The target is a carrier domain-containing protein from Actinomycetes.

Target sequence: MWDESFGELLRKHLPLLESGDELTPDLSLRDFGLDSMGMVSLLSSLEDMYGVRFVDDALNDDNFATPETLWNALAAMR

Starting nanobody, numbered sequentially along the chain: DVQLVESGGGLVQAGGSLRVSCAASGRTSGVILYGWFRQAPGKEREFVAAIFRFLSDTYYADSVKGRFTISRDSAKNTVYLQMNSLKPEDTAVYYCAARDLRGSISGDLLSSFDYWGQGTQVTVSS

Structure prediction before any mutation:
């Protein structure tokens, strides 16, 4: 699905996801502790890591709902 | 790149209400945060309210909680600050501000904004 670097970075921004828990494709990012300030930090790191820019249509709640939707939004920009 | 133009300021009696507006234009595609700040004569500029582009999260200074409401109309690309129960202490120039995703990353996101408007004067008489 996603690469190891994406998964590791995402876990750093999910304080309510315990180290033994699986990062599932449909996991609610918001429910596991990703707030708006954390989301900005995450998106900035993703821009640096993958050489992309999150603008306009990419900056919406649906893209930030789950690991899968975020990865798909990122992949569509690569 | 981003232009912010405030409007709606004026003179209002204590206890009254006023809504100020901020029209955003230009390269707004990467803006992730809009804010309102204010500065009274002889004082440092202070944070009033902020709204994130996504998740509908809003933040308020303690001095305005329950009285002020920040909102955004994405179709008009306009940010509003509804100010109710106004006090003479609210007298200030109100500035609209915006933060791009690529702005300063370190530190508090609510204290570092990239773009600023010219301000609109709000005067609350006793």
């Amino acid at each position: 699905m996603w690469d190891e670097s994406f998964g590791e970075l995402l876990r750093k921004h999910l304080p309510l996801l315990e180290s033994g828990d699986e990062l599932t494709p449909d996991l609610s990012l918001r429910d596991f502790g990703l707030d708006s300030m954390g989301m900005v930090s995450l998106l900035s790191s993703l821009e640096d890591m993958y050489g992309v820019r999150f603008v306009d249509d990419a900056l919406n709640d649906d893209n930030f709902a789950t690991p899968e939707t975020l990865w798909n939004a990122l992949a569509a920009m690569r | 790149d981003v232009q912010l133009v405030e409007s709606g300021g004026g003179l209002v009696q204590a206890g009254g209400s006023l809504r100020v507006s901020c029209a955003a234009s230009g390269r707004t595609s990467g803006v992730i945060l809009y804010g309102w700040f204010r500065q009274a004569p002889g004082k440092e500029r202070e944070f009033v309210a902020a709204i994130f582009r996504f998740l509908s999260d809003t933040y308020y200074a303690d001095s305005v909680k329950g009285r002020f409401t920040i909102s955004r109309d994405s179709a008009k690309n306009t940010v509003y600050l509804q100010m109710n129960s106004l006090k003479p202490e609210d007298t200030a120039v109100y500035y609209c501000a915006a933060r791009d995703l690529r702005g300063s990353i370190s530190g508090d996101l609510l204290s570092s904004f990239d773009y600023w408007g010219q301000g609109t004067q709000v005067t609350v008489s006793s």

All structures and binding outcomes described here are predicted by computation, and none has been measured.

## Round 1: CDR2 side chains and two loop positions

The mutations S29G/F54L/L55Y/G103P have a positive predicted effect. Binder L54 keeps the phenylalanine's contacts with target M39 and F64, adds L59 and N60, and forms a backbone hydrogen bond to S36. Binder Y55 still meets target R30 and D61, but also lies against L34, D35 and M39 and hydrogen-bonds to the F64 backbone, a reach that its larger, hydroxyl-bearing ring plausibly provides. Binder G29 retains the backbone bond to target D56, while P103 makes no lasting contact. No single mutation can be credited, and all four carry forward into the best design so far.

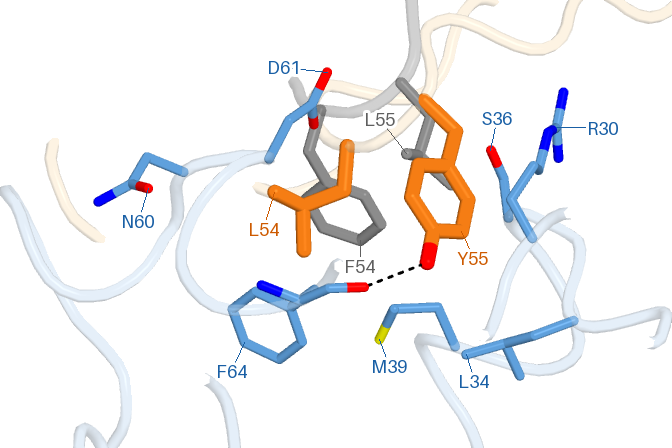
F54L and L55Y near target R30, L34, M39 and F64, with old side chains gray, new ones orange and target residues blue. The close-ups each come from a single predicted structure, whose polar contacts are dashed; the discussion ignores those that don't recur across predictions.

## Round 2: Charge reversal at 53

For R53D/Y55L/L109I/L110W, the predicted effect is strongly negative, and the complex cannot be placed reliably. Binder R53 had hydrogen-bonded to the backbone of target D56, so an aspartate here may be repelled by that acidic residue. The binder also gives up the Y55 ring and reshapes the leucines covering target V40 and M37.

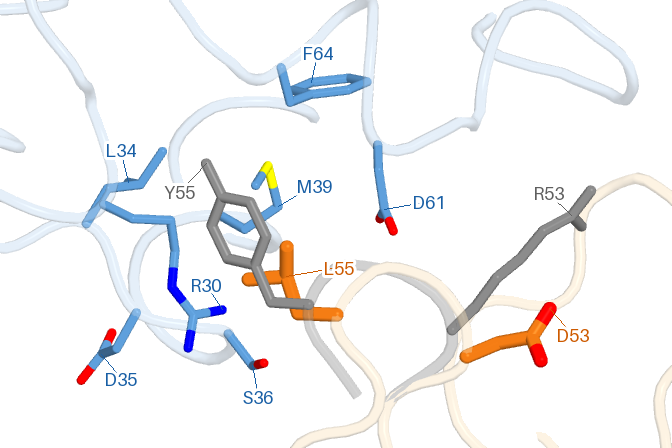
Y55L and R53D near target R30, L34, M39 and F64.

## Round 3: Exchanging polar and nonpolar residues

G29I/L54N/D57V/L101H is strongly negative in prediction, with no dependable binding geometry. Valine cannot reproduce the salt bridge from binder D57 to target R30, or its side-chain hydrogen bonding at S36. Binder positions 54 and 101 also turn polar, which probably suits target M39, F64 and L43 poorly.

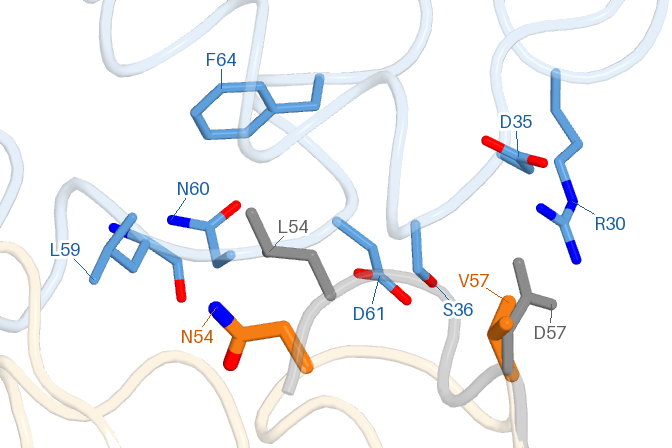
L54N and D57V laid onto the earlier design's pose, near target R30, S36, L59 and F64.

## Round 4: Aspartate at 30, lysine at 102

The predicted effect of G30D/R102K is negative. Binder D30 only grazes the target around V55 and L59, much as glycine did. Binder R102 had rested against target R53 despite their like charges, whereas lysine holds no contact. Binder D57 also loses a backbone hydrogen bond to target S36.

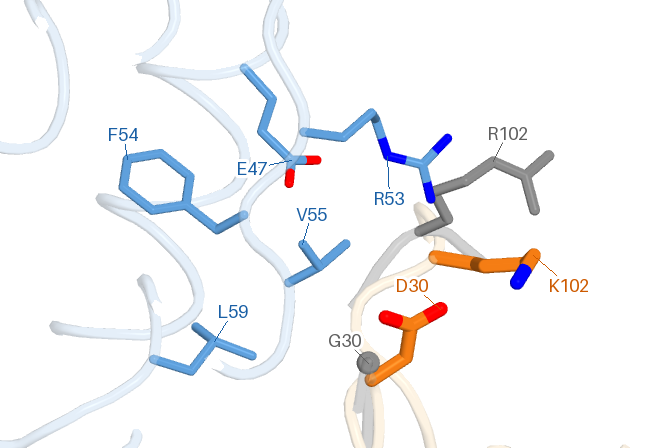
G30D and R102K near target E47, R53, V55 and L59.

## Round 5: Histidines in CDR2

With G29Y/F52H/Y55M/D57H comes a large negative predicted effect, and the binder's position becomes uncertain. Binder F52 had covered target S36, M37 and V40, a mostly nonpolar patch likely less suited to histidine. The binder's Y55 hydroxyl and D57 charge disappear too.

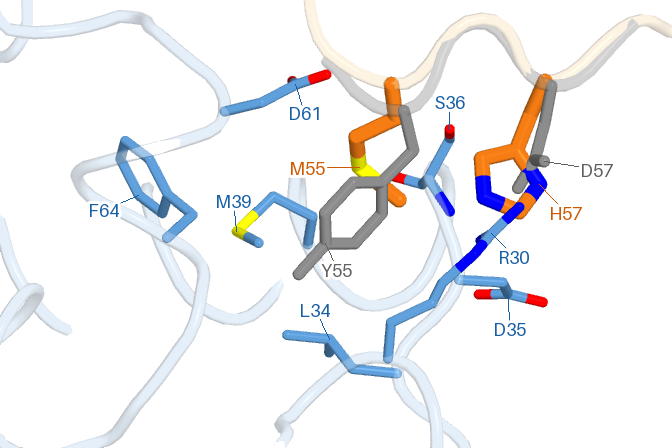
Y55M and D57H laid onto the earlier design's pose, near target R30, S36 and F64.

## Round 6: Prolines and a glutamate

G30P/F52E/R53T/Y59P has a strongly negative predicted effect and yields no trustworthy model of the complex. Binder E52 would bring a charge to target M37 and V40, and P59 removes another ring from M37. The prolines may also distort the binder's backbone.

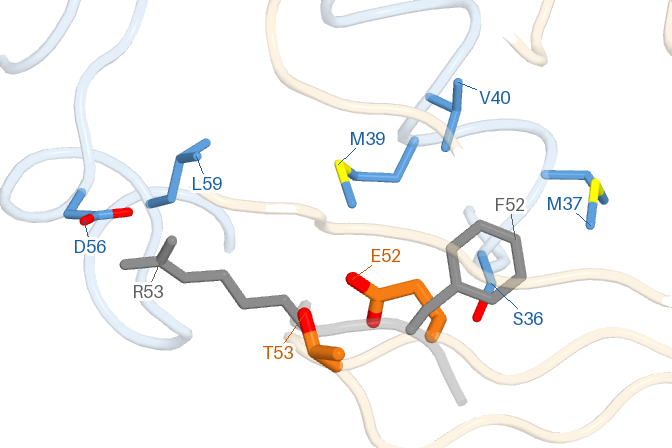
F52E and R53T near target M37, V40, D56 and L59.

## Round 7: Two glycines replaced

For G30D/G107V, the prediction is negative. Binder D30 now forms a salt bridge with target R53, while V107, like the glycine, stays off the target. However, binder L101 leaves target E47, and binder D57 again loses a backbone bond to target S36. A new salt bridge does not guarantee a better interface overall.

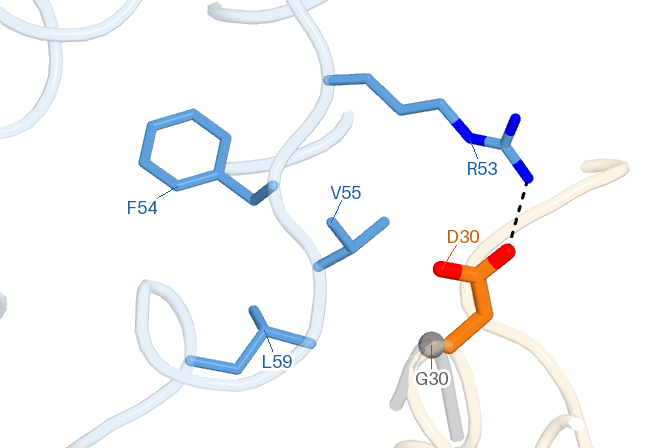
G30D near target R53, F54, V55 and L59.

## Round 8: Resizing nonpolar side chains

The predicted effect of I32V/R53T/L101F/L110V is large and negative, with no reliable placement. Binder I32 had touched target V40 and L59, binder R53 target L59, and binder L110 target M37. Shortening all three may thin the nonpolar contact, although their effects cannot be separated from that of L101F.

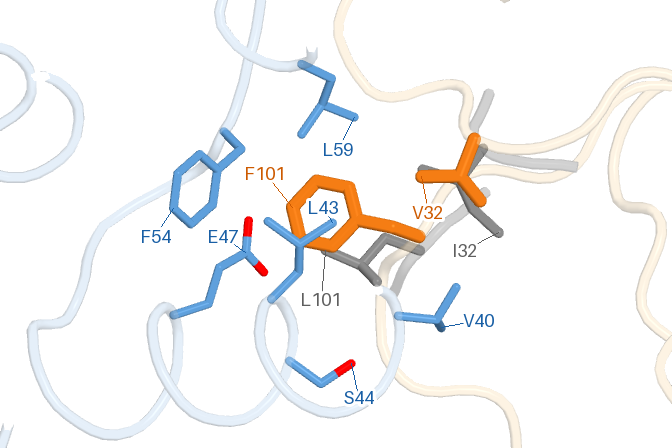
L101F and I32V near target V40, L43, E47 and L59.

## Round 9: Aspartate at 30, phenylalanine at 101

G30D/L101F gives a negative predicted effect. Binder F101 keeps target L43 and E47 but loses V40 and S44, and binder D30 only brushes the surface. The binder's F52, R53 and Y55 each lose a contact as well. G30D has now accompanied three negative results, which casts suspicion on it, though it is never tested alone.

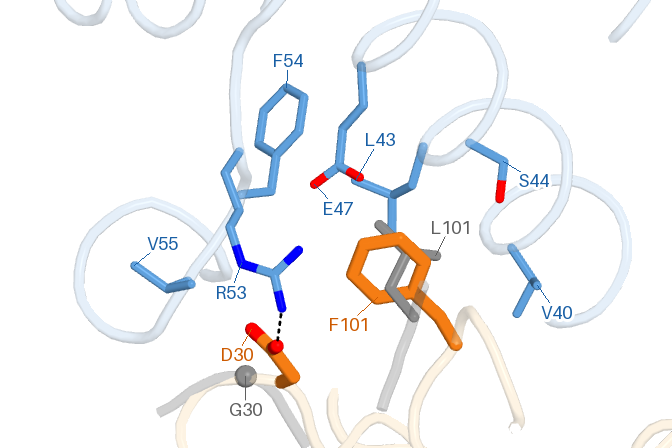
L101F and G30D near target V40, L43, E47 and R53.

## Round 10: Smaller residues at 57 and 59

Prediction for D57G/Y59L is strongly negative, and no convincing complex emerges. Glycine removes the binder carboxylate that engages target R30 and S36, while leucine replaces the ring against target M37. The lost polar network is a likely cause, but the mutations are not separated.

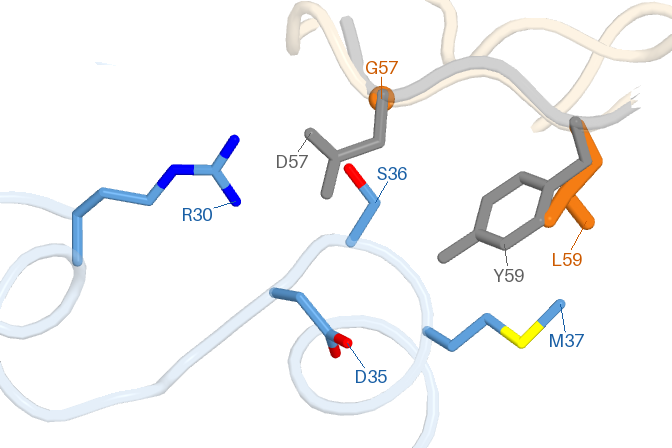
D57G and Y59L laid onto the earlier design's pose, near target R30, S36 and M37.

## Round 11: Tryptophan at 53

R53W/L109V has a negative predicted effect. Binder W53 only skims target D61, giving up arginine's bond to the D56 backbone and its contact with L59. Binder V109 touches target M37 instead of V40. Neighboring binder L54 and Y55 also shed contacts, suggesting that CDR2 sits less snugly.

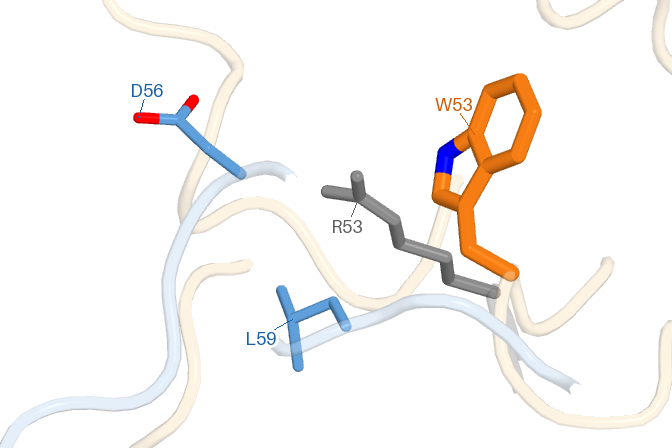
R53W near target D56 and L59.

## Round 12: Lysine at 54

For G29L/L54K, the predicted effect is strongly negative and the binding mode is unresolved. Binder L54 had nestled among target M39, L59 and F64, where burying a charge would probably be costly. Leucine at binder position 29 may also hinder the backbone pairing with target D56.

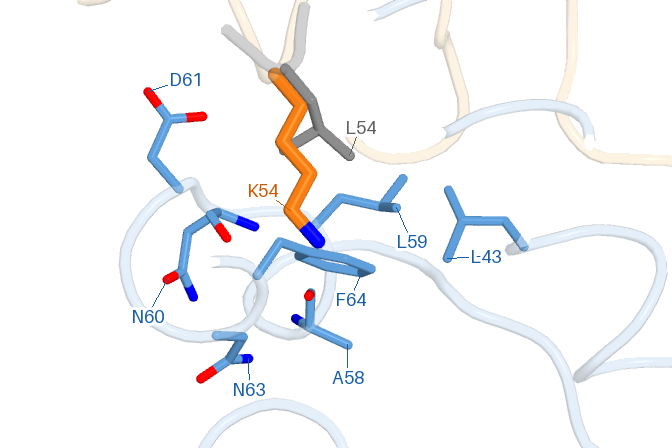
L54K laid onto the earlier design's pose, near target L43, L59, N60 and F64.

## Round 13: Aromatics at 52 and 59

F52L/Y59W comes out negative in prediction. Binder L52 touches target S36 and M39 but no longer M37 or V40, and binder W59 moves from target M37 to S36. Both positions thus abandon M37, while binder L54 and Y55 lose contacts. Shape appears to matter here as well as hydrophobicity.

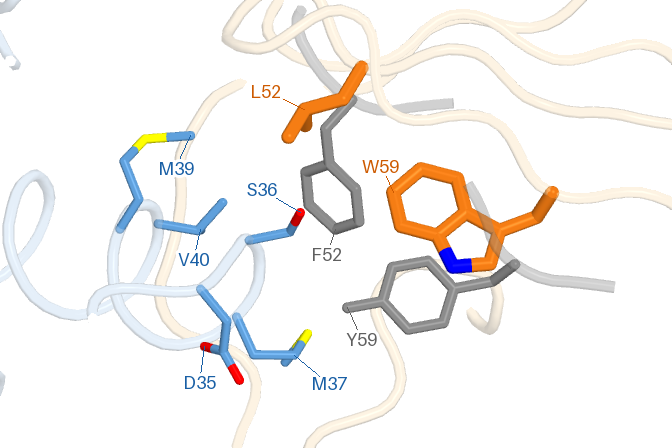
F52L and Y59W near target S36, M37, M39 and V40.

## Round 14: Phenylalanine at 53, isoleucine at 101

The pair R53F/L101I has a large negative predicted effect. Binder F53 meets target L43 and L59 but lacks the hydrogen bond to D56, and binder I101 loses target V40 and S44. Elsewhere, binder F52 trades target M37 for M39, and a hydrogen bond to target S36 is lost at binder L54 but gained at Y59. These shifts do not readily explain so large a drop.

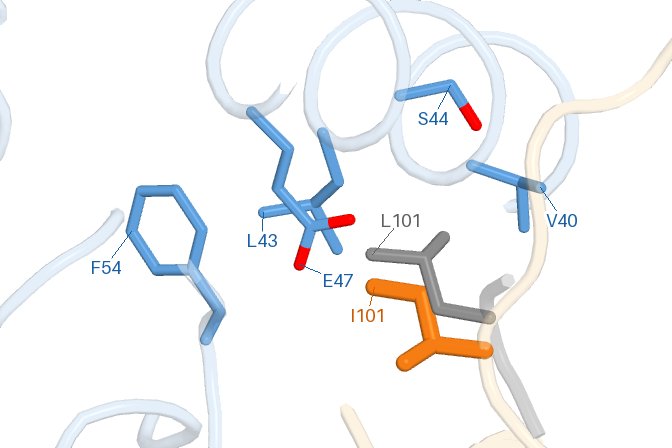
L101I near target V40, L43, S44 and E47.

## Round 15: Four changes in CDR2

L54M/Y55S/D57N/Y59W is strongly negative in prediction, leaving the binder without a well-defined position. Serine at binder position 55 is probably too short to span target R30, L34 and M39. Binder N57 can still form hydrogen bonds, but lacks the charge to pair with target R30.

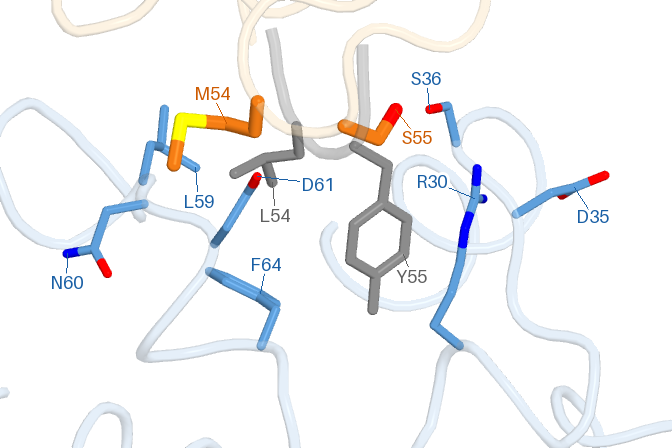
Y55S and L54M laid onto the earlier design's pose, near target R30, L59 and F64.

## Round 16: Glycine at 54, arginine at 101

The predicted effect of L54G/L101R is strongly negative, and the modelled complex is unreliable. Glycine removes the binder side chain that fills the space by target M39, L59 and F64. Binder R101 could in principle pair with target E47, but would also bring charge near V40 and L43.

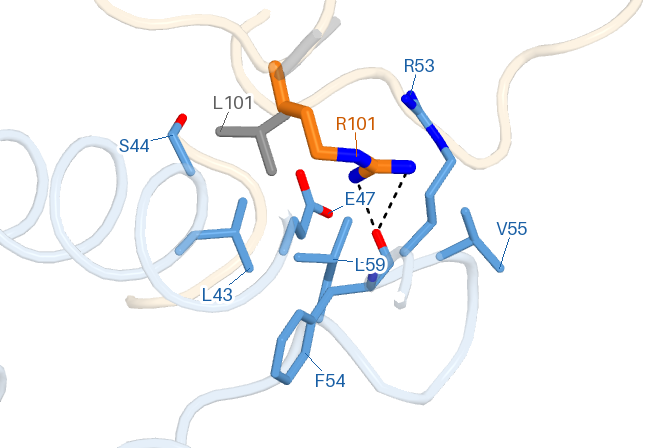
L101R near target L43, S44, E47 and R53.

## Round 17: Leucines at 55 and 57

G29K/G30T/Y55L/D57L produces a large negative predicted effect and no credible docked structure. The leucines remove the binder's side-chain hydrogen bonding and salt bridge around target R30, S36 and F64. Losing both binder glycines may also restrict CDR1 near target D56.

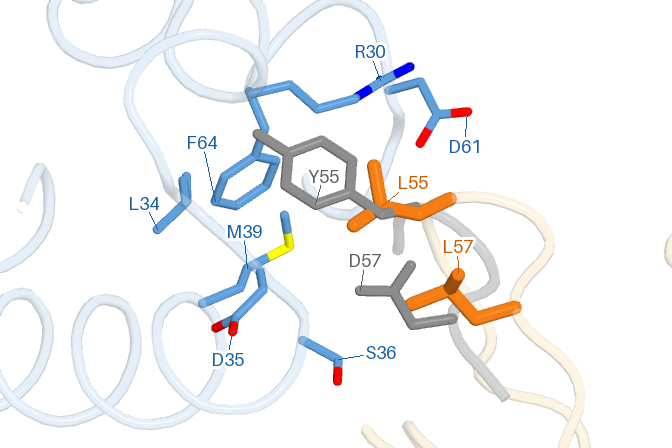
Y55L and D57L near target R30, S36, D61 and F64.

## Round 18: Serine at 29, phenylalanine at 54

G29S/L54F restores two starting residues, and the predicted effect is negative. Binder S29 touches target D56 without the backbone bond, while binder F54 gains target L43 but loses N60. The binder's R53, Y55 and D57 each lose a contact. This suggests that G29, L54 or both contribute to the gain in round 1.

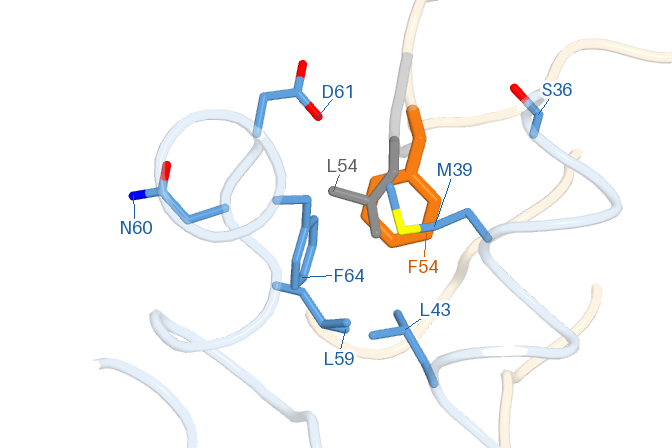
L54F near target M39, L43, L59, N60 and F64.

## Round 19: Glutamate at 99, phenylalanine at 101

For R99E/L101F, the predicted effect is positive. Neither new residue holds a contact with the target, so binder position 101 gives up V40, L43, S44 and E47. Instead, binder R102 settles against target V40 and S44, with a backbone hydrogen bond to S44. CDR3 appears to rearrange. L101F accompanied negative results in rounds 8 and 9, so the gain may depend on R99E or on the pairing. Both mutations carry forward.

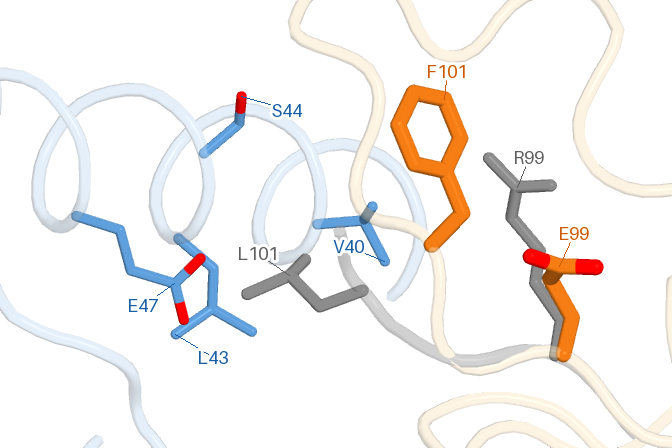
L101F and R99E near target V40, L43, S44 and E47.

## The resulting design

The best design overall carries S29G/F54L/L55Y/R99E/L101F/G103P. It is predicted to bind far better than the starting nanobody, with moderate confidence in the modelled interface.

Final sequence: DVQLVESGGGLVQAGGSLRVSCAASGRTGGVILYGWFRQAPGKEREFVAAIFRLYSDTYYADSVKGRFTISRDSAKNTVYLQMNSLKPEDTAVYYCAAEDFRPSISGDLLSSFDYWGQGTQVTVSS

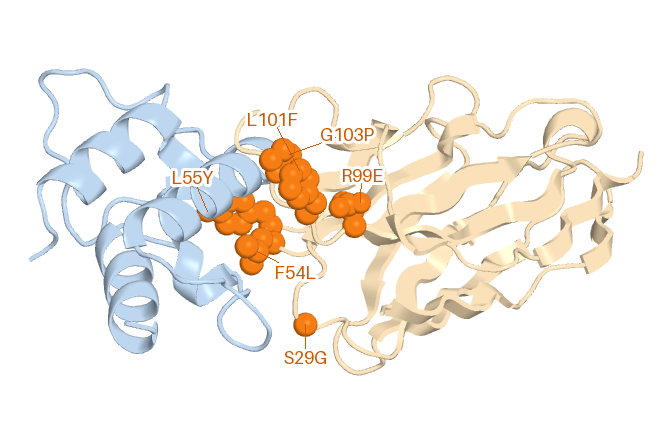
The whole final complex, with the target pale blue, the binder pale orange and side chains that differ from the start as orange spheres.

## What the target wants from a binder

The predictions favor an interface centered on CDR2. Binder F52 supplies a ring over target M37 and V40, and L54 a medium-sized nonpolar side chain among target M39, L59 and F64. Binder Y55 combines broad contact with a hydrogen bond to the target F64 backbone, while D57 supplies a carboxylate for target R30 and S36. Binder G29 and R53 hydrogen-bond to the backbone of target D56, and binder Y59, L109 and L110 extend the cover over target M37 and V40.

In CDR3, the favored arrangement has binder E99 and F101 off the target. Binder R102 lies along target V40, L43 and S44, forms a salt bridge with E47 and hydrogen-bonds to the F54 backbone. The backbones of binder D100 and S104 bond to target R53 and S41, respectively.

The predictions disfavor charged or polar residues at binder positions 52 and 54, replacement of binder R53, Y55 or D57, and larger residues at binder positions 29 and 30. Because the mutations always come in groups, these preferences are inferences from recurring patterns.